Designing a nanobody against an Acinetobacter DUF600 family protein

The nanobody covers a patch of this Acinetobacter DUF600 family protein where a beta strand, nearby loops and helices come together. The surface offers exposed backbone for hydrogen bonding, aromatic and aliphatic side chains, and several acidic residues. The starting binder reaches it mostly through CDR3, with help from CDR1. All structures here are computed rather than measured, so read every effect on binding as a prediction.

Target sequence: MEDQLNLLNDLAIEIFTLLDGKEHPYRYEYKFNPDEGWAQFGLYFTKNSEMTSVSLNEISFEHLIPLCEKLHQVMNAHTGGDWRKFILDINEKKEVKTNFIYEIQSCMDEFND

Starting nanobody: QVQLVESGGGVVQPGRSLRLSCAASGSIGRIYSMGWYRQAPGKQRELVASIRVVSGEINYADSVKGRFTISRDNSKNTMYLQMNSLKPEDTAVYYCYATAIVGRNPGNPFLRHYWGQGTQVTVSS

Predicted structure:
Amino acid sequence: MEDQLNLLNDLAIEIFTLLDGKEHPYRYEYKFNPDEGWAQFGLYFTKNSEMTSVSLNEISFEHLIPLCEKLHQVMNAHTGGDWRKFILDINEKKEVKTNFIYEIQSCMDEFND
Amino acid sequence: QVQLVESGGGVVQPGRSLRLSCAASGSIGRIYSMGWYRQAPGKQRELVASIRVVSGEINYADSVKGRFTISRDNSKNTMYLQMNSLKPEDTAVYYCYATAIVGRNPGNPFLRHYWGQGTQVTVSS
């Protein structure tokens, strides 16, 4: 439990750093499929009242991935839960909300030739 | 597509050394990490050593710390595993792996894992 909270705090702090000056809310999404051997991730902020994705070409945020991997390990070891997608939202009051999704994830279009 | 080719496996006596190589080729995107897994007969595949490309962070399995050394030659896209003081329990097929950042949309990037075909290491008297 405390390890989970520490990891979530580390994620939130890093997201605040990366998106300094951007409008809230912020969102981070991480999903993976271990059988197919991939993960997908995205970082978002608000621009003109629309959720806007951060381009990895402009801001590097792949270093958040190890935190997500550790979060999954800790939660699986603690509760036996095996989520496949995680969503972290940060509102304008800097309140953090998480949502864990257990359904198997797909990414069919991204790996086509 | 990233292609990985391992070499350097073989049969050696306990206490001896081997050096494994893994060459990465093909449509080389942004490699995120590289490393080695091994699988002994009847056992699950386990991590042996890994390198995170940008940071240089290295991790080892406890069972090989102090005996195995992972390194990378950036100019040749080649990774090495120096295996010293080999023991019979090191007998396994050793697989090179890499994780690369791929995808058409940099706003929703992917990590994808790639595996080599494996090279046999046998430690036997």
């Amino acid at each position: 439990m405390e390890d989970q909270l520490n990891l979530l705090n580390d994620l939130a702090i890093e997201i605040f750093t990366l998106l300094d000056g951007k409008e809230h809310p912020y969102r981070y999404e991480y999903k993976f499929n271990p059988d197919e051997g991939w993960a997908q991730f995205g970082l978002y902020f608000t621009k003109n009242s629309e959720m806007t994705s951060v381009s990895l070409n402009e801001i590097s945020f792949e270093h958040l991935i190890p935190l997500c991997e550790k979060l999954h390990q800790v939660m699986n070891a603690h509760t036996g839960g095996d989520w496949r997608k995680f969503i972290l939202d940060i509102n304008e009051k800097k309140e953090v909300k998480t949502n864990f999704i257990y359904e198997i994830q797909s990414c069919m279009d991204e790996f086509n030739d | 597509q990233v292609q990985l080719v391992e070499s350097g496996g073989g049969v050696v006596q306990p206490g001896r050394s081997l050096r494994l190589s893994c060459a990465a080729s093909g449509s080389i995107g942004r490699i995120y990490s590289m490393g080695w897994y091994r699988q002994a007969p009847g056992k699950q595949r386990e991590l042996v050593a890994s390198i995170r490309v940008v940071s240089g962070e290295i991790n080892y399995a406890d069972s090989v710390k102090g005996r195995f050394t992972i390194s990378r030659d950036n100019s040749k896209n080649t990774m090495y595993l120096q295996m010293n003081s080999l023991k019979p329990e090191d007998t396994a097929v050793y697989y090179c792996y890499a994780t690369a950042i791929v995808g058409r949309n940099p706003g929703n990037p992917f990590l994808r894992h790639y595996w080599g075909q494996g090279t046999q290491v046998t430690v036997s008297s």

Residues are numbered sequentially along each chain, not by an antibody scheme. Mutations are always in the binder, and each mutant is made from and compared with the best design so far.

1. What happens with Arg30→His in CDR1 and Phe110→Asn and Leu111→Phe in CDR3? The mutant ranks far lower. Originally, binder Arg30 forms a salt bridge with target Glu62, Phe110 lies against a patch that includes target Trp38 and Cys107, and Leu111 meets target Ile65. The mutant cannot be placed reliably, so its contacts are unknown, though losing both a charge pair and nonpolar packing is a plausible cause.

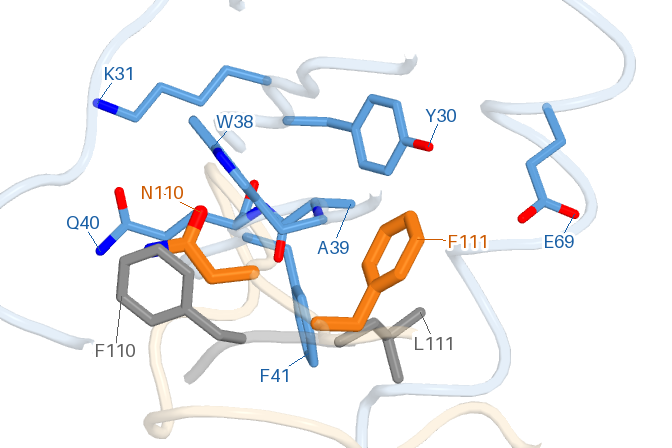
Leu111→Phe and Phe110→Asn are laid onto the earlier design's pose, with old side chains gray, new ones orange, and target residues including Trp38, Gln40 and Phe41 blue. Each close-up shows one of several predicted models, with close polar atoms joined by dashes; the text follows the consensus of the predictions, so the two can differ.

2. How does the starting design respond to Phe110→Gln and Arg112→Leu? The calculation strongly disfavors the pair and gives no trustworthy binding position. Both original CDR3 residues rest against target Phe111. Glutamine, like asparagine, puts a polar amide where a hydrophobic ring was, which may suit this patch poorly, but its effect cannot be separated from that of the leucine.

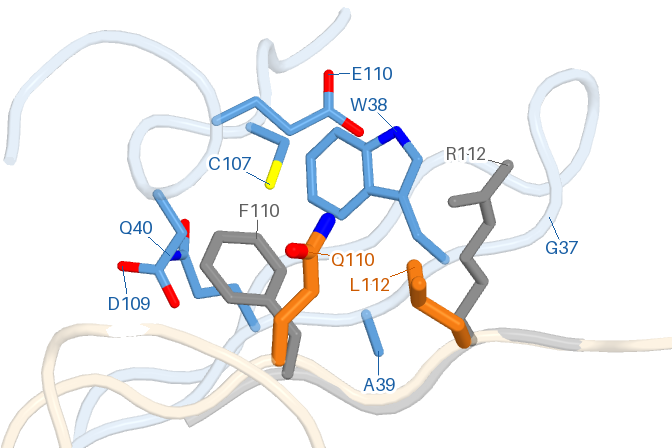
Phe110→Gln and Arg112→Leu appear with target Trp38, Gln40 and Cys107.

3. What about Pro109→Phe with Phe110→Leu, which keeps both positions nonpolar? By the model, this mutant is far less likely to bind. Binder Pro109 makes a backbone hydrogen bond to target Phe41 and nestles among Phe41, Leu56 and Phe61. Replacing its rigid ring might disturb the loop, although the modeled complex is too uncertain to show this or to blame either mutation.

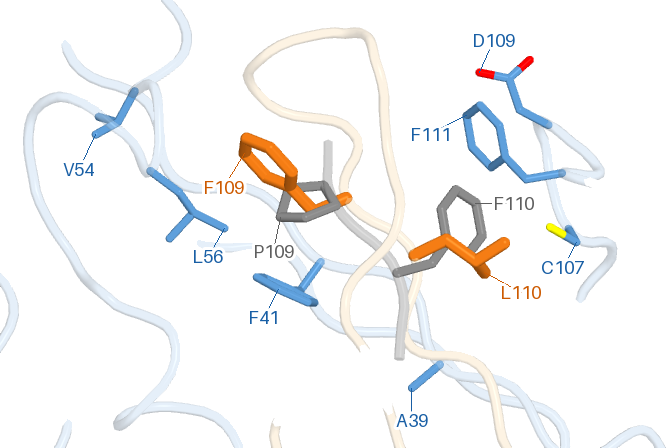
Pro109→Phe and Phe110→Leu are shown near target Phe41, Leu56 and Cys107.

4. Do Asn105→Arg and Arg112→Phe in CDR3 make a difference? They are predicted to diminish binding. Arg105 finds a salt bridge to target Asp113 where asparagine had no steady partner, and Phe112 adds target Trp38 to the existing contact with Phe111. However, binder Pro106 loses its backbone hydrogen bond to target Leu56 and its packing against Asn57. Local gains may come at a cost elsewhere in the loop.

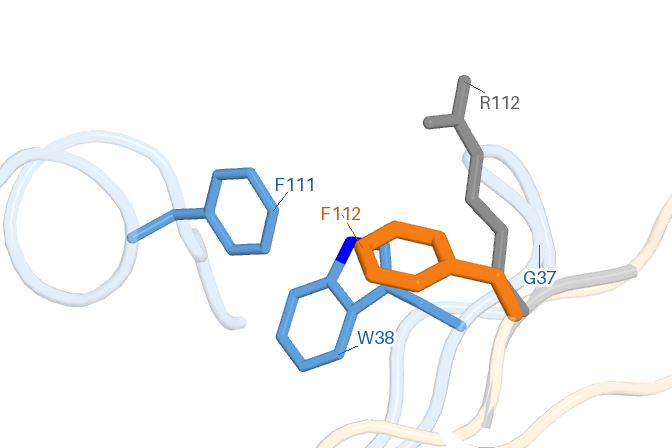
Arg112→Phe is drawn beside target Gly37, Trp38 and Phe111.

5. Where do Arg104→Tyr, Gly107→Tyr and Phe110→Ile leave the design? It ranks about the same, so the starting design stays. Tyr104 gives up arginine's faint contacts, while Tyr107 settles against target Ser53, Val54 and Ser55, which glycine only brushed. Ile110 still meets target Gln40, Cys107 and Phe111, though no longer Trp38 or Glu110. In this combination, position 110 apparently manages without an aromatic ring.

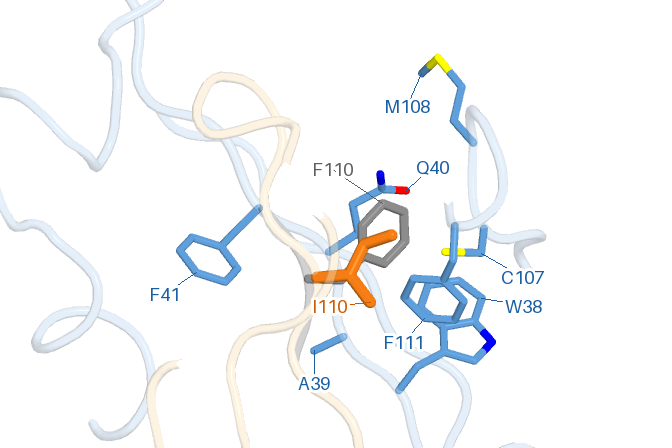
Phe110→Ile is shown among target Trp38, Gln40, Cys107 and Phe111.

6. What comes of pairing Phe110→Leu with His113→Arg? The mutant ranks higher and becomes the best design so far. Leu110 keeps target Trp38, Gln40 and Cys107, trading Glu110 and Phe111 for Asp109. Arg113 preserves the backbone hydrogen bond to target Gly37. Elsewhere, binder Arg30 gains a hydrogen bond to target Ser60, and binder Leu111 rests against target Ala39. A smaller hydrophobic residue may help the loop settle, but neither mutation is tested alone.

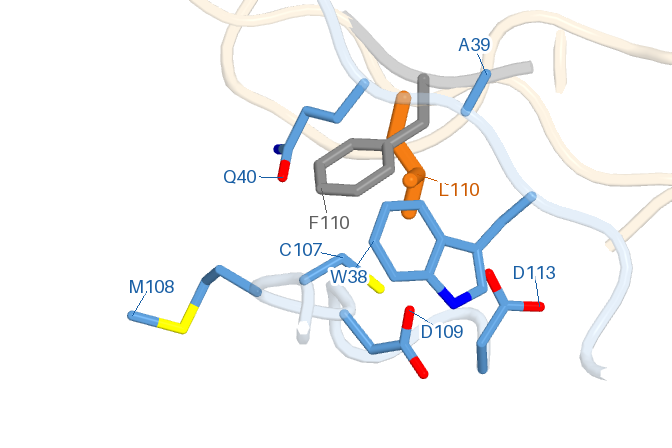
Phe110→Leu appears with target Trp38, Gln40, Cys107 and Asp109.

7. How do Thr99→Arg and Ile101→Leu, early in CDR3, fare? They are predicted to boost binding, and both are carried forward. Threonine had no lasting contact, whereas the long, positive Arg99 reaches target Glu69 on a helix and forms a salt bridge. Leu101 retains target Leu56 and adds Phe41, perhaps because it branches farther from the backbone than isoleucine. Either the charge pairing or the packing could account for the gain.

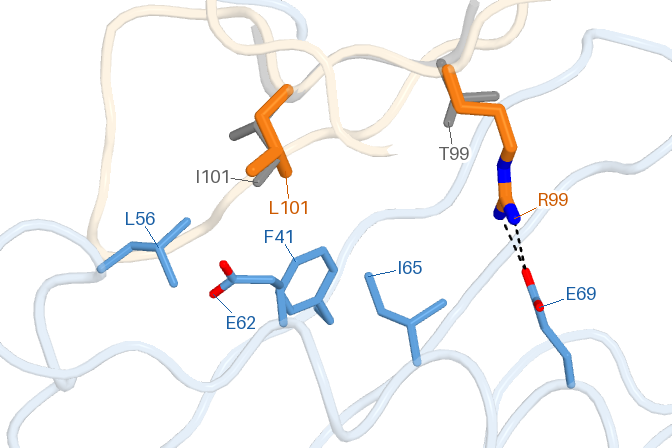
Thr99→Arg and Ile101→Leu are drawn with target Phe41, Leu56 and Glu69.

8. What is the effect of Ser33→Asp in CDR1 with Ala100→Ile and Val102→Ile in CDR3? The calculation favors this mutant, making it the best design so far. None of the new side chains touches the target steadily, and of the old ones only Val102 grazed it, at Phe111. Binder Asn108 shifts hydrogen bonding from target Gln40 and Phe41 toward Tyr44, and binder Leu110 lets go of target Gln40. These contacts do not clearly explain the improvement.

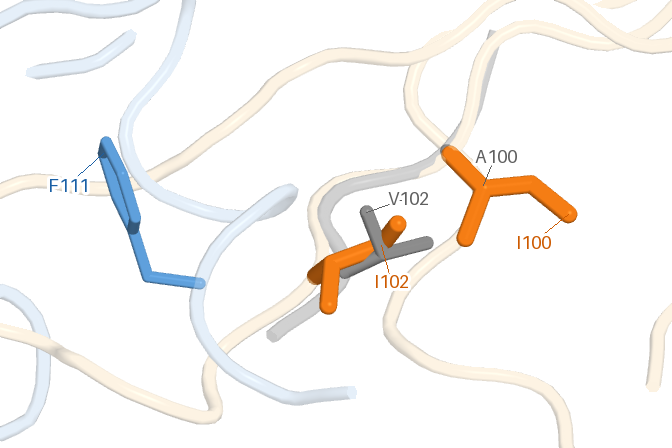
Ala100→Ile and Val102→Ile are shown with target Phe111.

9. Does changing CDR2 through Arg52→Ile and Val54→Gly matter? Predicted binding is essentially unchanged, and the mutations are not kept. Position 52 only skims target Pro66 as either arginine or isoleucine, and position 54 has no stable partner before or after. Both seem peripheral to the interface.

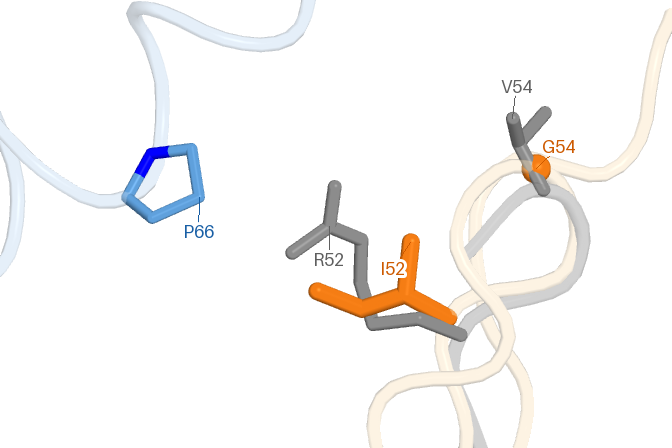
Arg52→Ile and Val54→Gly appear with target Pro66.

10. What if Val54→Gly comes with Ile58→Ala instead? The mutant ranks level with the best design so far, which stays in place. Neither CDR2 position engages the target consistently in either form, so trimming these side chains probably removes little that the interface uses.

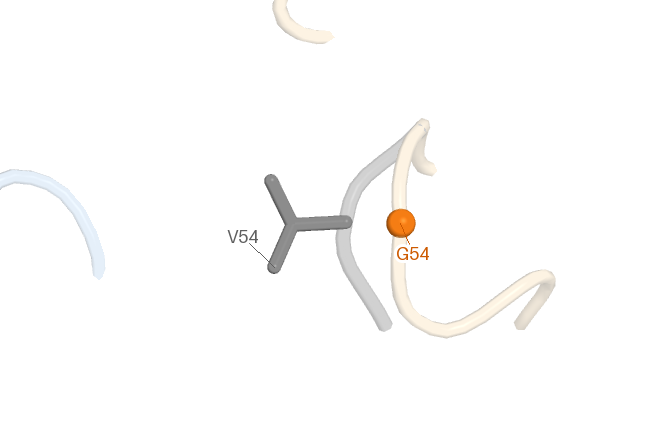
Val54→Gly is shown with no target residue near enough to draw.

11. And how does Val54→Gly do alongside Gly103→Pro? The calculation has no real preference, and the pair is set aside. Proline restricts the backbone far more than glycine does, yet CDR3 appears to accommodate it at position 103. Neither site holds a steady contact with the target, before or after.

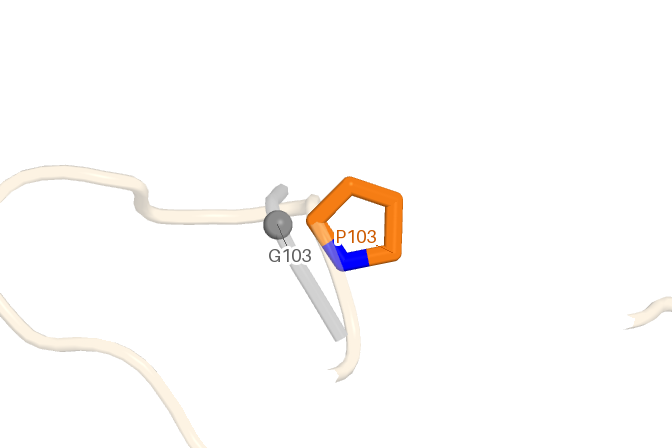
Gly103→Pro is shown without any target residue in drawing range.

12. What follows from Pro109→Arg and Leu111→Ala? Binding is predicted to diminish sharply. The backbone hydrogen bonds to target Phe41 and Ala39 survive, but Arg109 misses target Phe61 and the short Ala111 no longer reaches target Ile65. Binder Pro106 also leaves target Asn57, and binder Asn108 loses its backbone hydrogen bond to target Gln40. Backbone pairing seems insufficient when the nonpolar packing around it thins out.

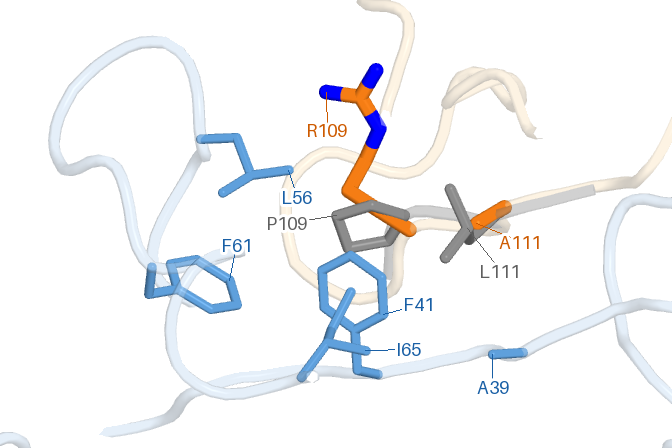
Pro109→Arg and Leu111→Ala are drawn among target Ala39, Phe41, Phe61 and Ile65.

13. How does the model judge Tyr32→Phe, Pro109→Tyr and Leu111→Val? This is a poorer predicted binder. Phe32 keeps target Glu62 and Ile65, Tyr109 retains proline's partners and adds a hydrogen bond to the backbone of target Leu56, and Val111 exchanges target Ile65 for Phe41. Binder Arg52 even gains a salt bridge to target Glu69. Yet binder Leu101 loses target Phe41, and binder Pro106 trades target Leu56 and Asn57 for Ser55, suggesting that the new residues displace their neighbors.

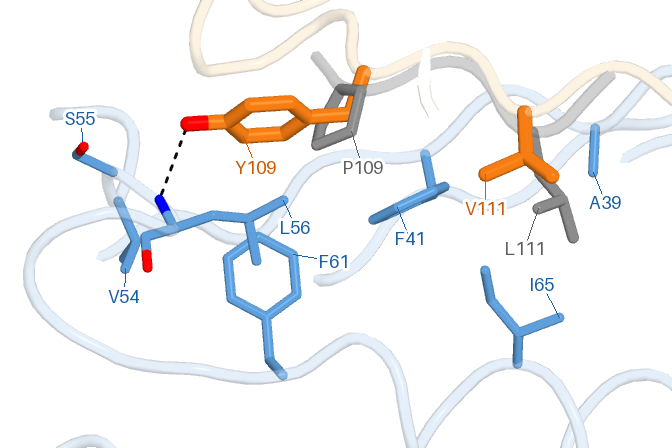
Pro109→Tyr and Leu111→Val appear with target Phe41, Leu56, Phe61 and Ile65.

14. What do Leu110→Phe and Arg113→Gln do together? The mutant ranks lower. The restored Phe110 meets target Gln40 and Phe111 in place of Asp109. Gln113 keeps the backbone pairing with target Gly37 but lacks the hydrogen bond that arginine now makes to the backbone of target Pro34. This agrees with mutant 6 in favoring leucine and arginine as a pair, again without separating them.

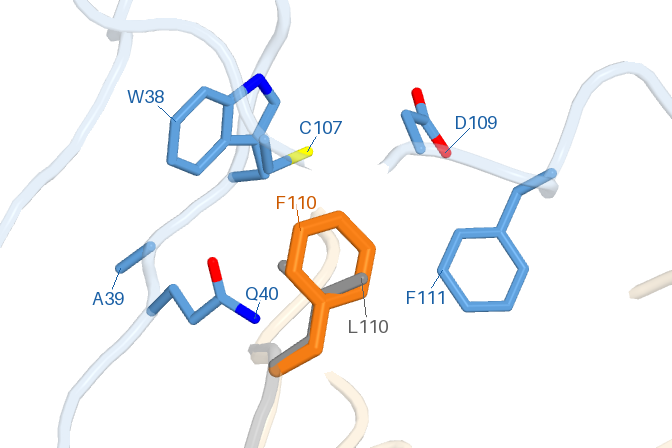
Leu110→Phe is shown beside target Trp38, Gln40, Cys107 and Phe111.

15. Where does the combination of Arg104→Asn, Gly107→Leu and Pro109→Leu land? It ranks far below the best design so far. Positions 104 and 107 make only glancing contacts in either form, and Leu109 keeps all of proline's partners. The losses lie nearby: binder Pro106 parts from target Leu56 and Asn57, and binder Asn108 loses its backbone bond to target Gln40. Proline may therefore help shape the loop as well as fill space.

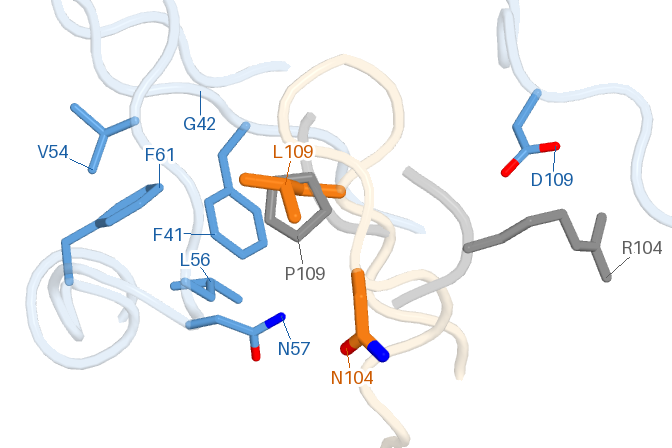
Pro109→Leu and Arg104→Asn are drawn with target Phe41, Leu56, Asn57 and Phe61.

16. Do Tyr32→Phe and Asn108→Gly alter the prediction? The mutant is about as likely to bind, by the model, and is not adopted. Phe32 adds target Pro66 to its helix contacts, while Gly108 keeps the backbone bond to target Gln40 but loses the hydrogen bond to Tyr44. The binder shifts, its Pro106 leaving target Leu56 and Asn57 and its Pro109 leaving target Phe61. New hydrogen bonds, from binder Asn105 to target Met108 and binder Gly107 to target Gln40, may compensate.

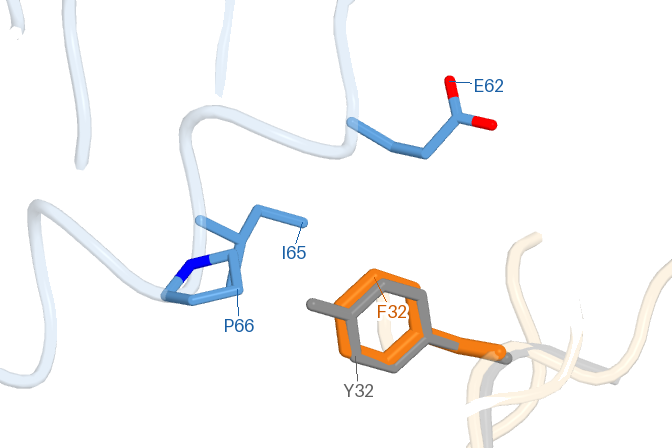
Tyr32→Phe appears beside target Glu62, Ile65 and Pro66.

17. What results from Asn108→Asp, Leu110→Ala and Arg113→His? The calculation heavily disfavors them. Asp108 keeps asparagine's hydrogen bonds and packs more closely, but brings a negative charge near target Glu29. Ala110 touches target Gln40 and Phe111 instead of Trp38, Cys107 and Asp109, and His113 lacks the bond to target Pro34. The binder also moves, detaching its Pro106 from target Leu56 and Asn57. Repulsion and reduced hydrophobic bulk could both contribute.

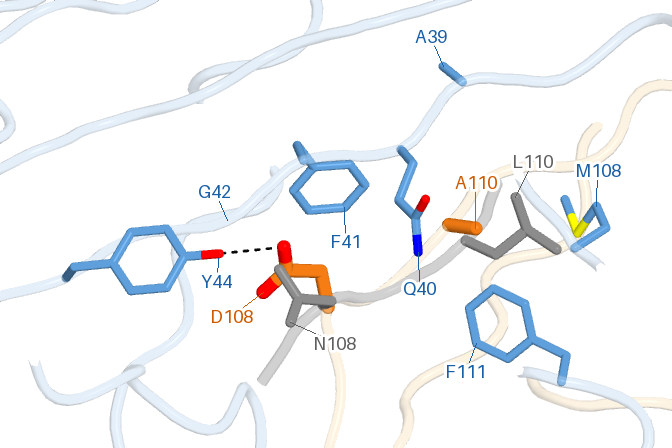
Asn108→Asp and Leu110→Ala are shown with target Gln40, Phe41, Tyr44 and Phe111.

18. How does Pro109→Leu behave when joined by Arg112→Glu? The result is a much poorer predicted binder. Glu112, like arginine, only grazes target Gly37 and Trp38, and Leu109 preserves proline's contacts. As in mutant 15, binder Pro106 and Asn108 lose their backbone bonds to the target, although binder Gly107 gains one to target Tyr44. The repeated pattern points to the missing proline, but added negative charge on an acidic target may also matter.

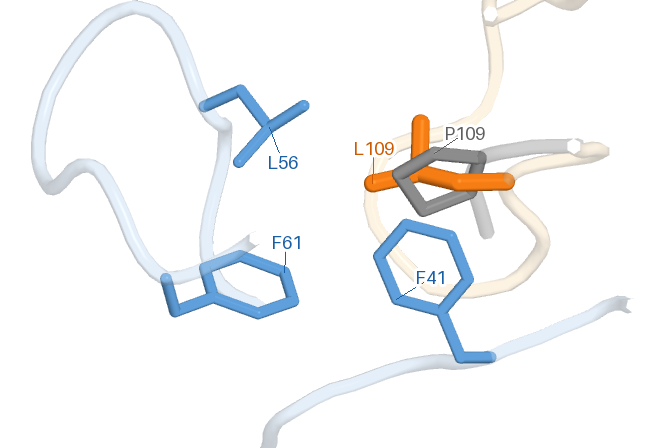
Pro109→Leu is drawn among target Phe41, Leu56 and Phe61.

19. What does the model make of Arg104→Leu with Pro109→Phe? It rates the mutant less likely to bind. Leu104 lies against target Gln40, Met108 and Glu110, whereas arginine hardly touched the surface, and Phe109 adds target Ser55 to proline's partners. Once more, binder Pro106 and Asn108 lose their backbone bonds to target Leu56 and Gln40. The extra packing apparently fails to pay for the altered loop.

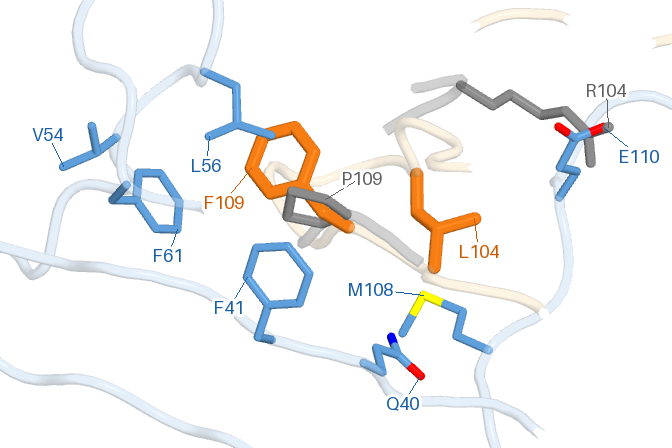
Pro109→Phe and Arg104→Leu appear with target Gln40, Phe41, Leu56 and Met108.

The best design overall is mutant 8, which carries Ser33→Asp, Thr99→Arg, Ala100→Ile, Ile101→Leu, Val102→Ile, Phe110→Leu and His113→Arg. It ranks far higher than the start, and its interface is modeled with confidence.

Final nanobody: QVQLVESGGGVVQPGRSLRLSCAASGSIGRIYDMGWYRQAPGKQRELVASIRVVSGEINYADSVKGRFTISRDNSKNTMYLQMNSLKPEDTAVYYCYARILIGRNPGNPLLRRYWGQGTQVTVSS

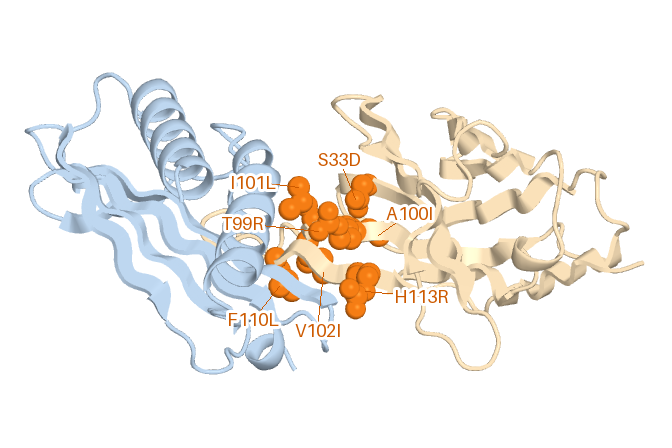
The whole final complex shows the target in pale blue and the binder in pale orange, with side chains that differ from the start as orange spheres.

The predictions favor a binder whose CDR3 pairs with the target's backbone: binder Pro109, Leu111 and Arg113 bond to target Phe41, Ala39 and Gly37, supported by binder Asn108 at target Gln40 and binder Pro106 at target Leu56. Around these bonds they favor proline at 109 and medium-sized hydrophobic side chains, with leucine at 101, 110 and 111. On the target's helix, the preferred design matches Glu62 and Glu69 with binder Arg30 and Arg99 and sets an aromatic ring at binder position 32. Its Arg113 also reaches the backbone of target Pro34. Because mutations come in groups, these individual preferences remain inferences.

The predictions argue most consistently against replacing binder Pro109, since every mutant that does so ranks lower, even when its direct contacts survive. They also disfavor combinations with a polar or very small residue at binder position 110, a replacement for Leu111, or an acid at 108 or 112. The tested CDR2 positions and position 103 appear tolerant but offer no predicted gain. On this target, judge any new contact together with what happens to the backbone bonds along the rest of CDR3.